A site that mixes exposed aromatic rings with charged, polar loops poses a double problem: a binder must cover the rings while leaving the polar groups with partners or with water. Here the site belongs to a DUF551 domain-containing protein from Pasteurellaceae, and the binder is a nanobody.

Target sequence: MESPELVEHNGWIKCTDKLPTLRPTGSSTWVLLWGLEEETDNEETMFQGFMFKGGIFYSESGKCHQVTHWQPLPSPPVTK

Starting nanobody: QVQLQESGGGLVQAGGSLRLSCAASGTSVSRLSFGWYRQAPGKERELVAGIFRLGSTFYADSVKSRFTISRDNAKNTVYLQMNSLKPEDTAVYYCAAAYRRLPESQYWGQGTQVTVSS

The predicted pose of the binder on its target:
């Protein structure tokens, strides 16, 4: 039984609530995505990609099949 | 160090075609993702086409079906074939590259002018 007073907000943003911000060049920065990366995938997973103008998500594998959530990537580690 | 040099720009009548070239040095183009950007006077630079390291491509709606990005590993060169050109395609075209995260490009060419007359 999970405690009801501890709700982990893990940073995922529903694409239906808000999309990544596009830069003036027409693409977002790279972000974490949640969904089906390829048409043949049958379970959702986390992967990296970006949104292009027109609301289409891409990863290194090409156009993503179905993306339902996203969140910003963390900043690089700070070095002295 | 990676260097990119564009060529192939020029003046062309509306409806015509041009092929832009982006010659790379300092690494193999097979290790990079590439994008073509364009900037018209007074406008923001915009990404119009890209090719990922593994070969997948994408296009802005404004150029889809008219422009084709491709890569020739033997010549270490990336191309932008531009067909059915319109006066609205007039811009300086830039080739850009990144090891992993197009459109977060790390290397840029100098640009080549494309002018499409009406």

All structures and outcomes here are computed predictions, unverified by experiment. Numbering is sequential along each chain and follows no antibody scheme.

At the start, the nanobody's framework meets target P24, T25, F52 and K53. CDR2 covers target F50, F52 and Y58 and the S59–S61 loop, while CDR3 gathers around target W30. Every edit is to the binder.

## F58→Y and E104→S

With F58→Y and E104→S, predicted affinity falls sharply. Binder F58 originally rests against target F50, F52 and Y58, while binder E104 lies against target W30 and hydrogen-bonds to its backbone. The variant cannot be placed reliably. A hydroxyl among the rings or a shortened side chain at 104 could each be responsible.

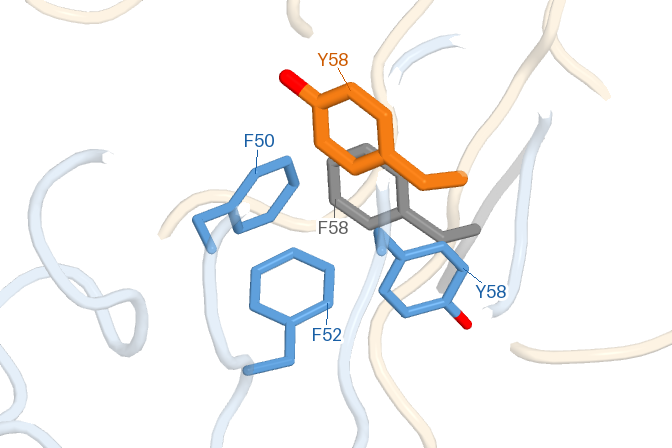
F58→Y beside target F50, F52 and Y58, with the old side chain gray, the new one orange and target residues blue. Each close-up shows one of several predicted models, with close polar atoms joined by dashes; the text goes by what most predictions agree on, which may be fewer bonds.

## F52→L and R100→K

The pair F52→L and R100→K is predicted to be tolerated, ranking about level with the start, which is kept. Binder F52 contacts target F50, S59 and E60, whereas leucine retains only E60. The lysine, like the arginine, grazes target E60, and it also brushes W30. The lost ring contacts carry no evident net cost in this pairing.

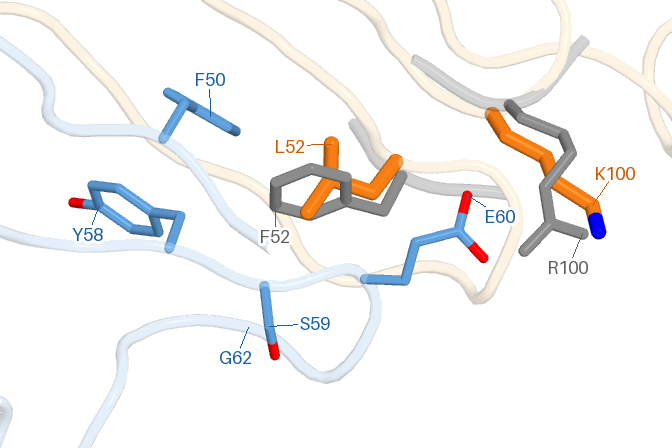
F52→L and R100→K with target F50, Y58, S59, E60 and G62.

## L102→M and E104→T

The variant carrying L102→M and E104→T ranks worse. Methionine preserves the hydrogen bond from the binder's backbone to target W30. Threonine loses glutamate's bond and close contact with W30, and only skims it and target R23, making position 104 the likelier source of the cost.

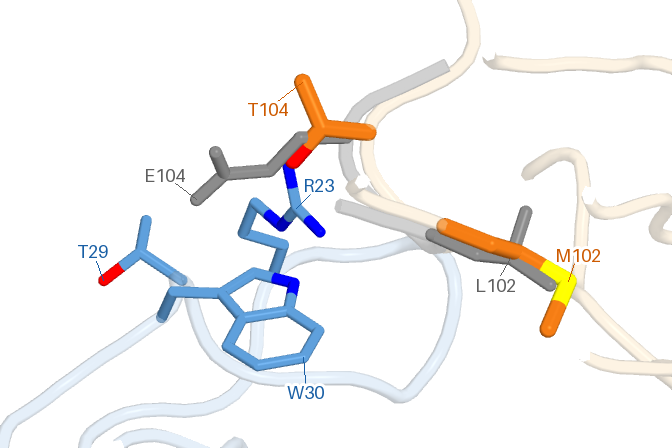
E104→T and L102→M with target R23, T29 and W30.

## L54→N and R101→L

Together, L54→N and R101→L are predicted to be damaging. Asparagine turns a faint contact with target E60 into a hydrogen bond to its backbone. Leucine at 101 still lies against target W30 but cannot bond to target Q48 as arginine does, and binder E104 loses its hold on W30. These losses may outweigh the new bond.

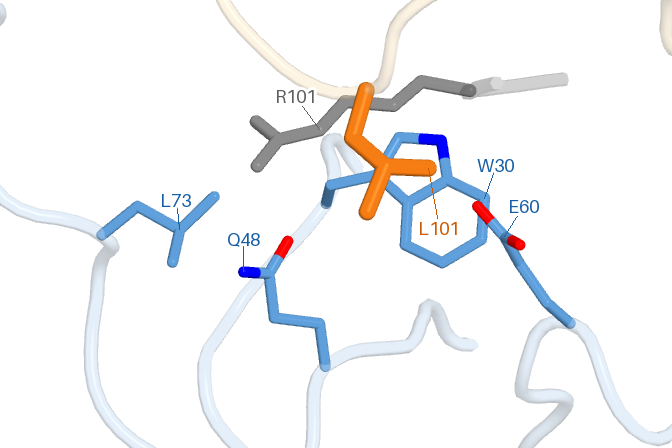
R101→L with target W30, Q48, E60 and L73.

## F58→L and Q106→P

With F58→L and Q106→P, predicted affinity rises, and this becomes the best design so far. Leucine meets target F50, F52 and Y58 just as phenylalanine does, so this patch does not appear to need an aromatic partner. Neither residue at 106 engages the target consistently, and binder F52 loses contact with target S59. Leucine may fit better, or proline may stiffen CDR3; the contacts do not settle it.

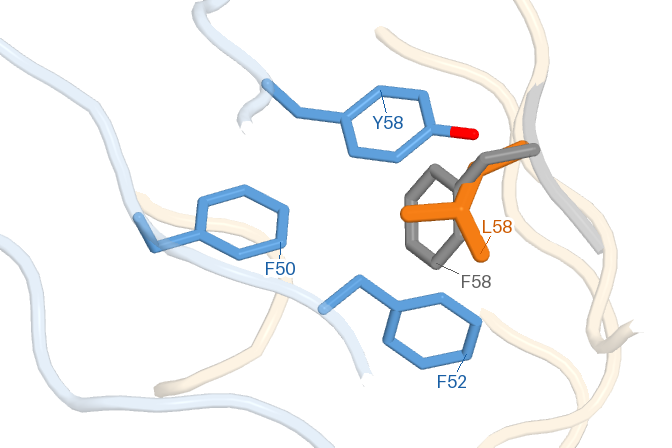
F58→L with target F50, F52 and Y58.

## S56→R and L58→Q

Adding S56→R and L58→Q makes the nanobody far less likely to bind, by the model, and leaves its position uncertain. Binder S56 hydrogen-bonds to the backbone of target S61, where arginine may be too bulky. Glutamine puts a polar amide where leucine covers the target's aromatic patch, plausibly a poor exchange.

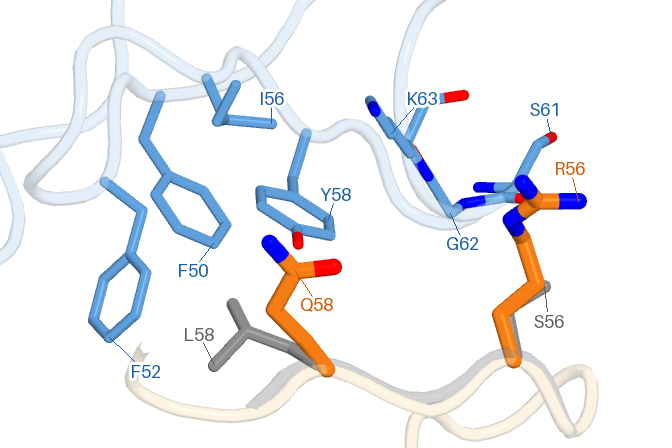
L58→Q and S56→R, laid onto the earlier design's pose, with target residues including F50, F52, Y58 and S61.

## P103→G and S105→E

The combination of P103→G and S105→E is predicted to be advantageous, and both edits are carried forward. Proline's contacts with target S27 and F50 give way to a hydrogen bond between glycine's backbone and target R23. Position 105 has no lasting contact before or after. Binder F52 gains target W30 and S59, while binder E104 releases W30. Glycine's flexibility may let the loop settle differently, though its effect is not isolated.

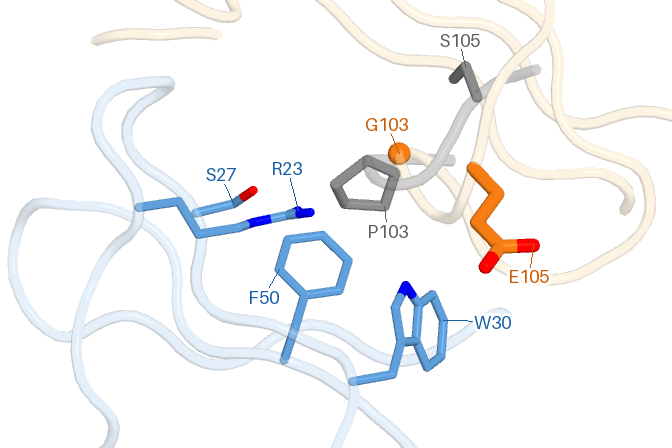
P103→G and S105→E with target R23, S27, W30 and F50.

## L54→K and L102→P

With L54→K and L102→P, the variant ranks worse than the best design so far. Lysine gives up leucine's faint contact with target E60. Proline keeps the backbone bond to target W30 and also nestles against it. Binder E104 regains W30, while binder F52 loses it. The contacts do not clearly explain the decline.

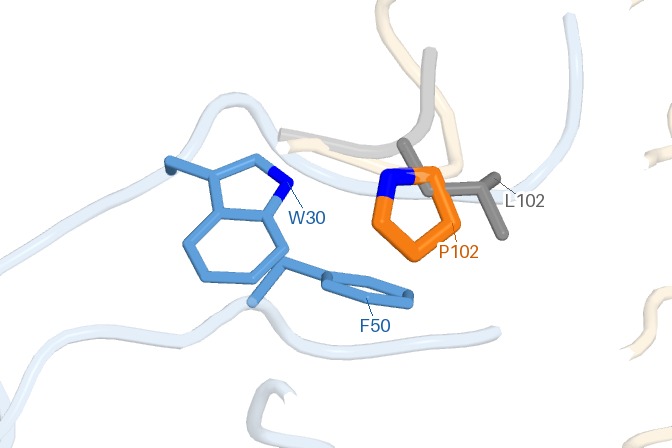
L102→P with target W30 and F50.

## R53→H and G103→K

After R53→H and G103→K, predicted affinity falls steeply. Histidine touches target E60 without arginine's salt bridge, and lysine only grazes target R23, losing glycine's backbone bond and bringing like charges near each other. Binder F52 also loses target W30 and S59. New contacts from binder R100 to target E60 and binder E104 to target R23 apparently cannot compensate.

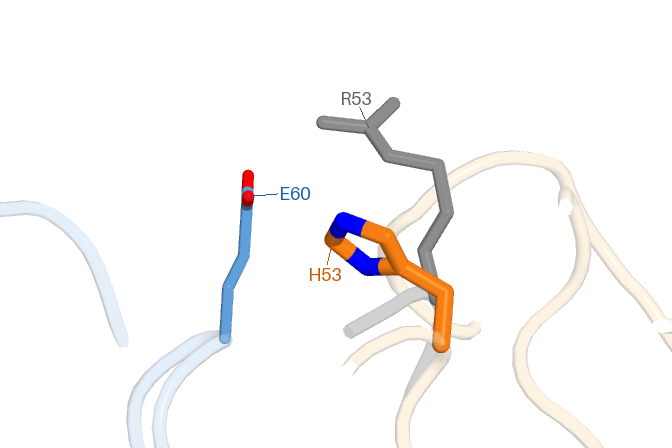
R53→H with target E60.

## L58→Y and R101→P

The edits L58→Y and R101→P are predicted to be severely damaging, and yield no dependable complex. Tyrosine again brings a hydroxyl toward target F50, F52 and Y58. Proline removes the side chain that reaches target W30 and Q48, and may distort CDR3. Both variants with tyrosine at 58 fare badly, but each carries another edit.

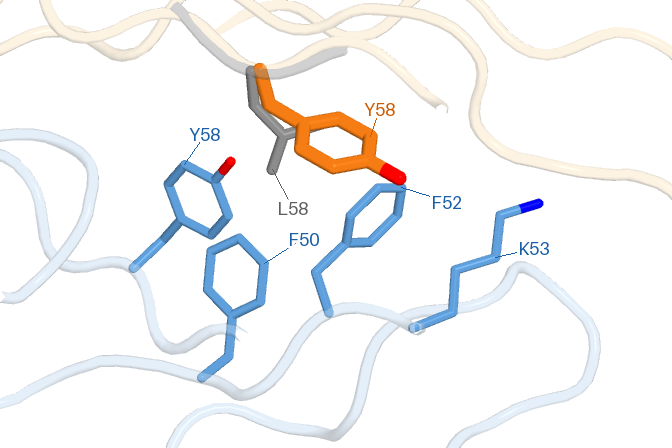
L58→Y, laid onto the earlier design's pose, with target F50, F52, K53 and Y58.

## R100→S and L102→T

A nanobody with R100→S and L102→T is much less likely to bind, by the model, which finds no convincing placement for it. Beforehand, binder R100 only brushes target E60, and binder L102 bonds to target W30 through its backbone. Those contacts hardly explain so large a drop; these side chains may help shape the loop.

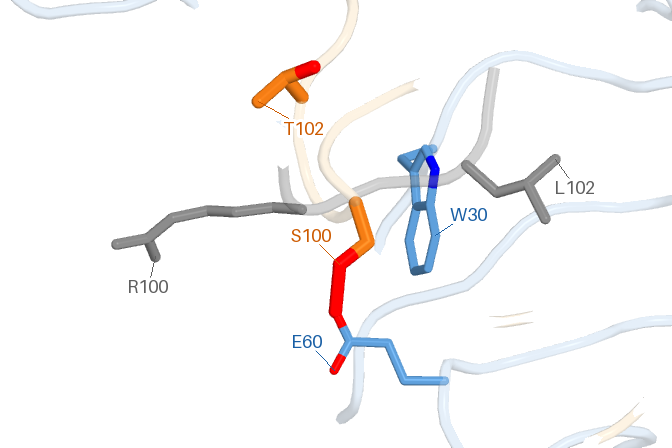
R100→S and L102→T with target W30 and E60.

## R100→H and L102→V

The variant with R100→H and L102→V ranks far worse. Both the faint contact with target E60 and the backbone bond to target W30 persist, so the contacts offer no explanation. Valine, like threonine, branches close to the backbone and might strain the loop, but both variants also lose binder R100.

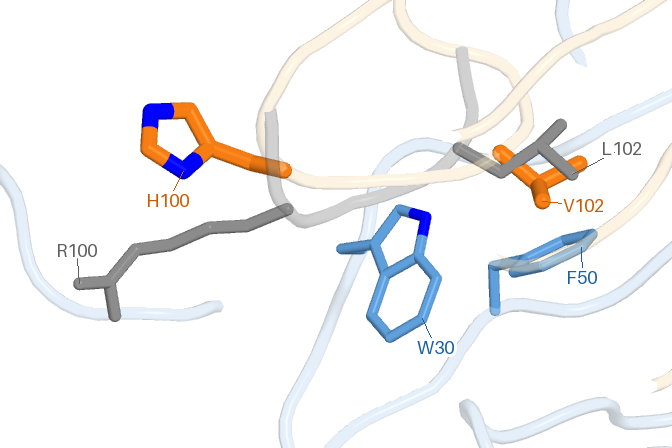
L102→V and R100→H with target W30 and F50.

## F52→P and R101→D

With F52→P and R101→D, predicted affinity falls heavily, and no trustworthy arrangement emerges. In the best design so far, binder F52 spans target W30, F50, Y58, S59 and E60, a surface proline is unlikely to cover. Aspartate shortens the side chain that meets target W30 and Q48 and reverses its charge. Either edit could be disruptive.

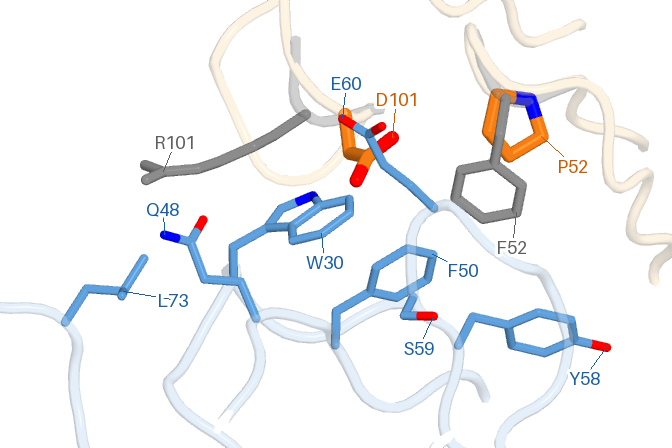
F52→P and R101→D, laid onto the earlier design's pose, with target residues including W30, Q48, F50, Y58 and E60.

## S56→A and P106→E

Introducing S56→A and P106→E makes binding more likely, by the model, and gives a new best design so far. Alanine loses serine's bond to the backbone of target S61 and sits lightly by target E60, S61 and G62. Position 106 remains unengaged. Binder E104 recovers its bond and close contact with target W30, while binder R101 loses its bond to target Q48. The gain may reflect this rearrangement, and cannot be assigned to either edit.

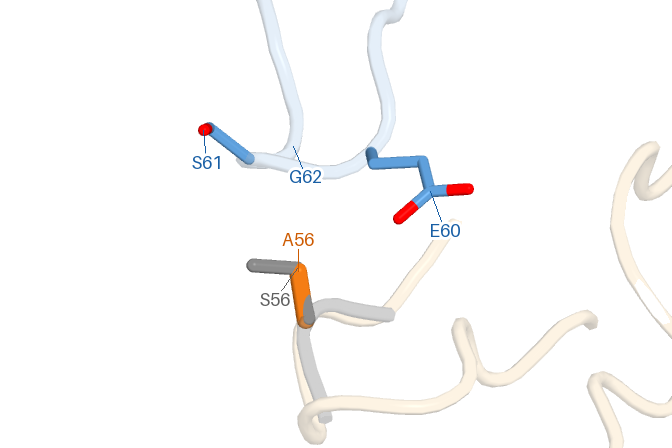
S56→A with target E60, S61 and G62.

## A56→T and R101→V

The pair A56→T and R101→V is predicted to be strongly damaging. Yet threonine adds a hydrogen bond to the backbone of target E60 and presses against S61 and G62, binder R53 regains a salt bridge with E60, and valine still meets target W30. The contacts do not account for the result, although valine may cover the tryptophan less well than the long arginine.

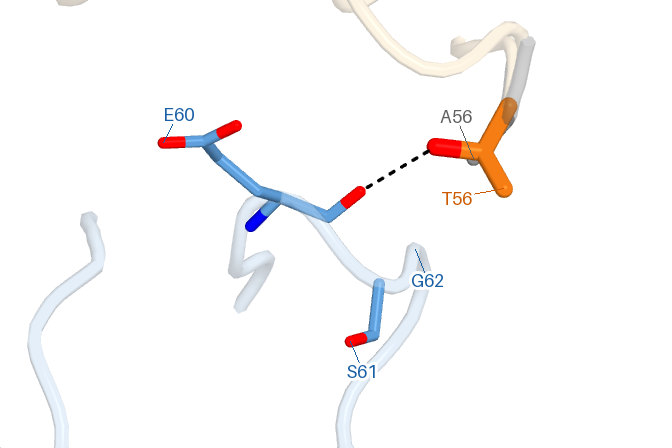
A56→T with target E60, S61 and G62.

## F52→K and G103→Y

With F52→K and G103→Y, the variant ranks far worse and has no reliable bound position. Lysine puts a charge where phenylalanine lies among target W30, F50 and Y58. Tyrosine adds a large ring where glycine's backbone bonds to target R23, and may crowd that loop.

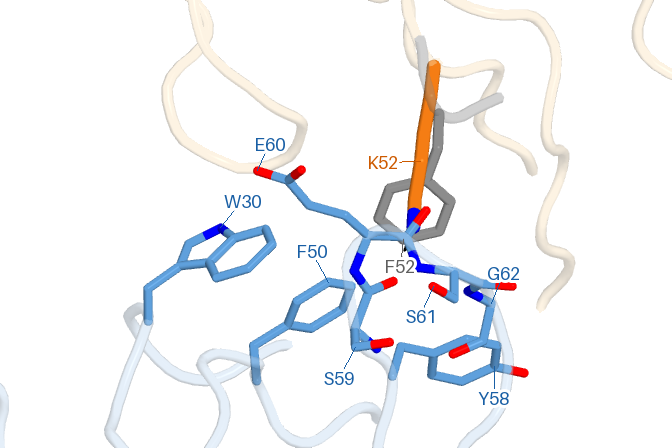
F52→K with target residues including W30, F50, Y58, S59 and E60.

## L58→F and G103→Y

Combining L58→F and G103→Y makes predicted affinity fall sharply, again without a credible complex. Phenylalanine at 58 meets target F50, F52 and Y58 in the starting design, so suspicion falls mainly on tyrosine replacing glycine beside target R23. Both variants containing that edit fare badly, though neither tests it alone.

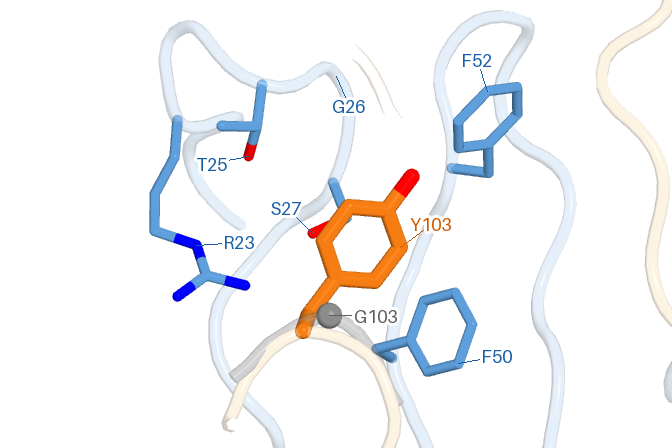
G103→Y with target R23, T25, G26, S27, F50 and F52.

## R101→Y and E104→R

The variant with R101→Y and E104→R ranks worse. Tyrosine maintains contact with target W30 and adds a hydrogen bond to target Q48. Arginine at 104 loses glutamate's hold on W30 and only skims target R23, another positive side chain, which may explain the decline.

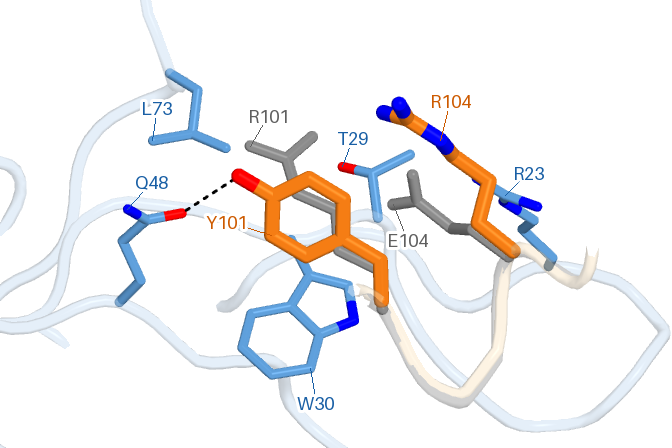
R101→Y and E104→R with target R23, T29, W30, Q48 and L73.

## What the target wants

The best design overall carries S56→A, F58→L, P103→G, S105→E and Q106→E, the last by way of proline. It ranks far better than the start, and its interface is predicted with confidence.

Final nanobody: QVQLQESGGGLVQAGGSLRLSCAASGTSVSRLSFGWYRQAPGKERELVAGIFRLGATLYADSVKSRFTISRDNAKNTVYLQMNSLKPEDTAVYYCAAAYRRLGEEEYWGQGTQVTVSS

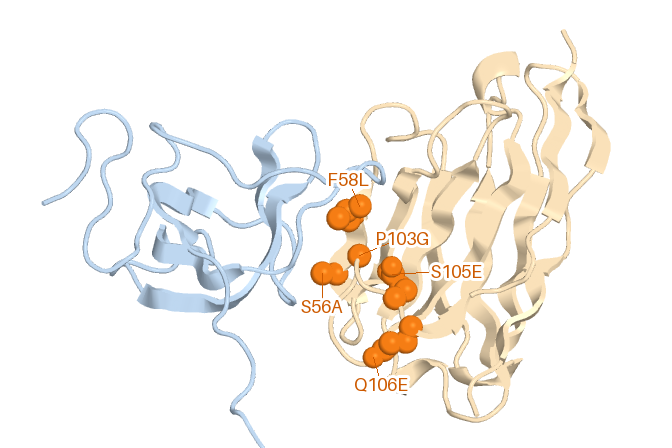
The final complex, with the target pale blue, the binder pale orange and side chains that differ from the start as orange spheres.

The predictions favor nonpolar cover for the target's aromatic patch: leucine at binder position 58 and phenylalanine at 52, where leucine is tolerated in an early pairing. Alanine suffices at 56. The unedited framework supplies further contacts, with binder Y37 and L47 at target T25, binder E44 at target P24, binder L47 and A60 at target F52, and a salt bridge from binder E46 to target K53.

Around target W30 and R23, the predictions favor arginine at binder position 101, leucine at 102, glycine at 103 and glutamate at 104, with arginine retained at 53 and a positive side chain at 100. They argue against polar groups at 58, lysine or proline at 52, valine or threonine at 102, and bulk at 103. Because the edits come in pairs, these preferences remain inferences, and an added hydrogen bond is no guarantee of higher predicted affinity.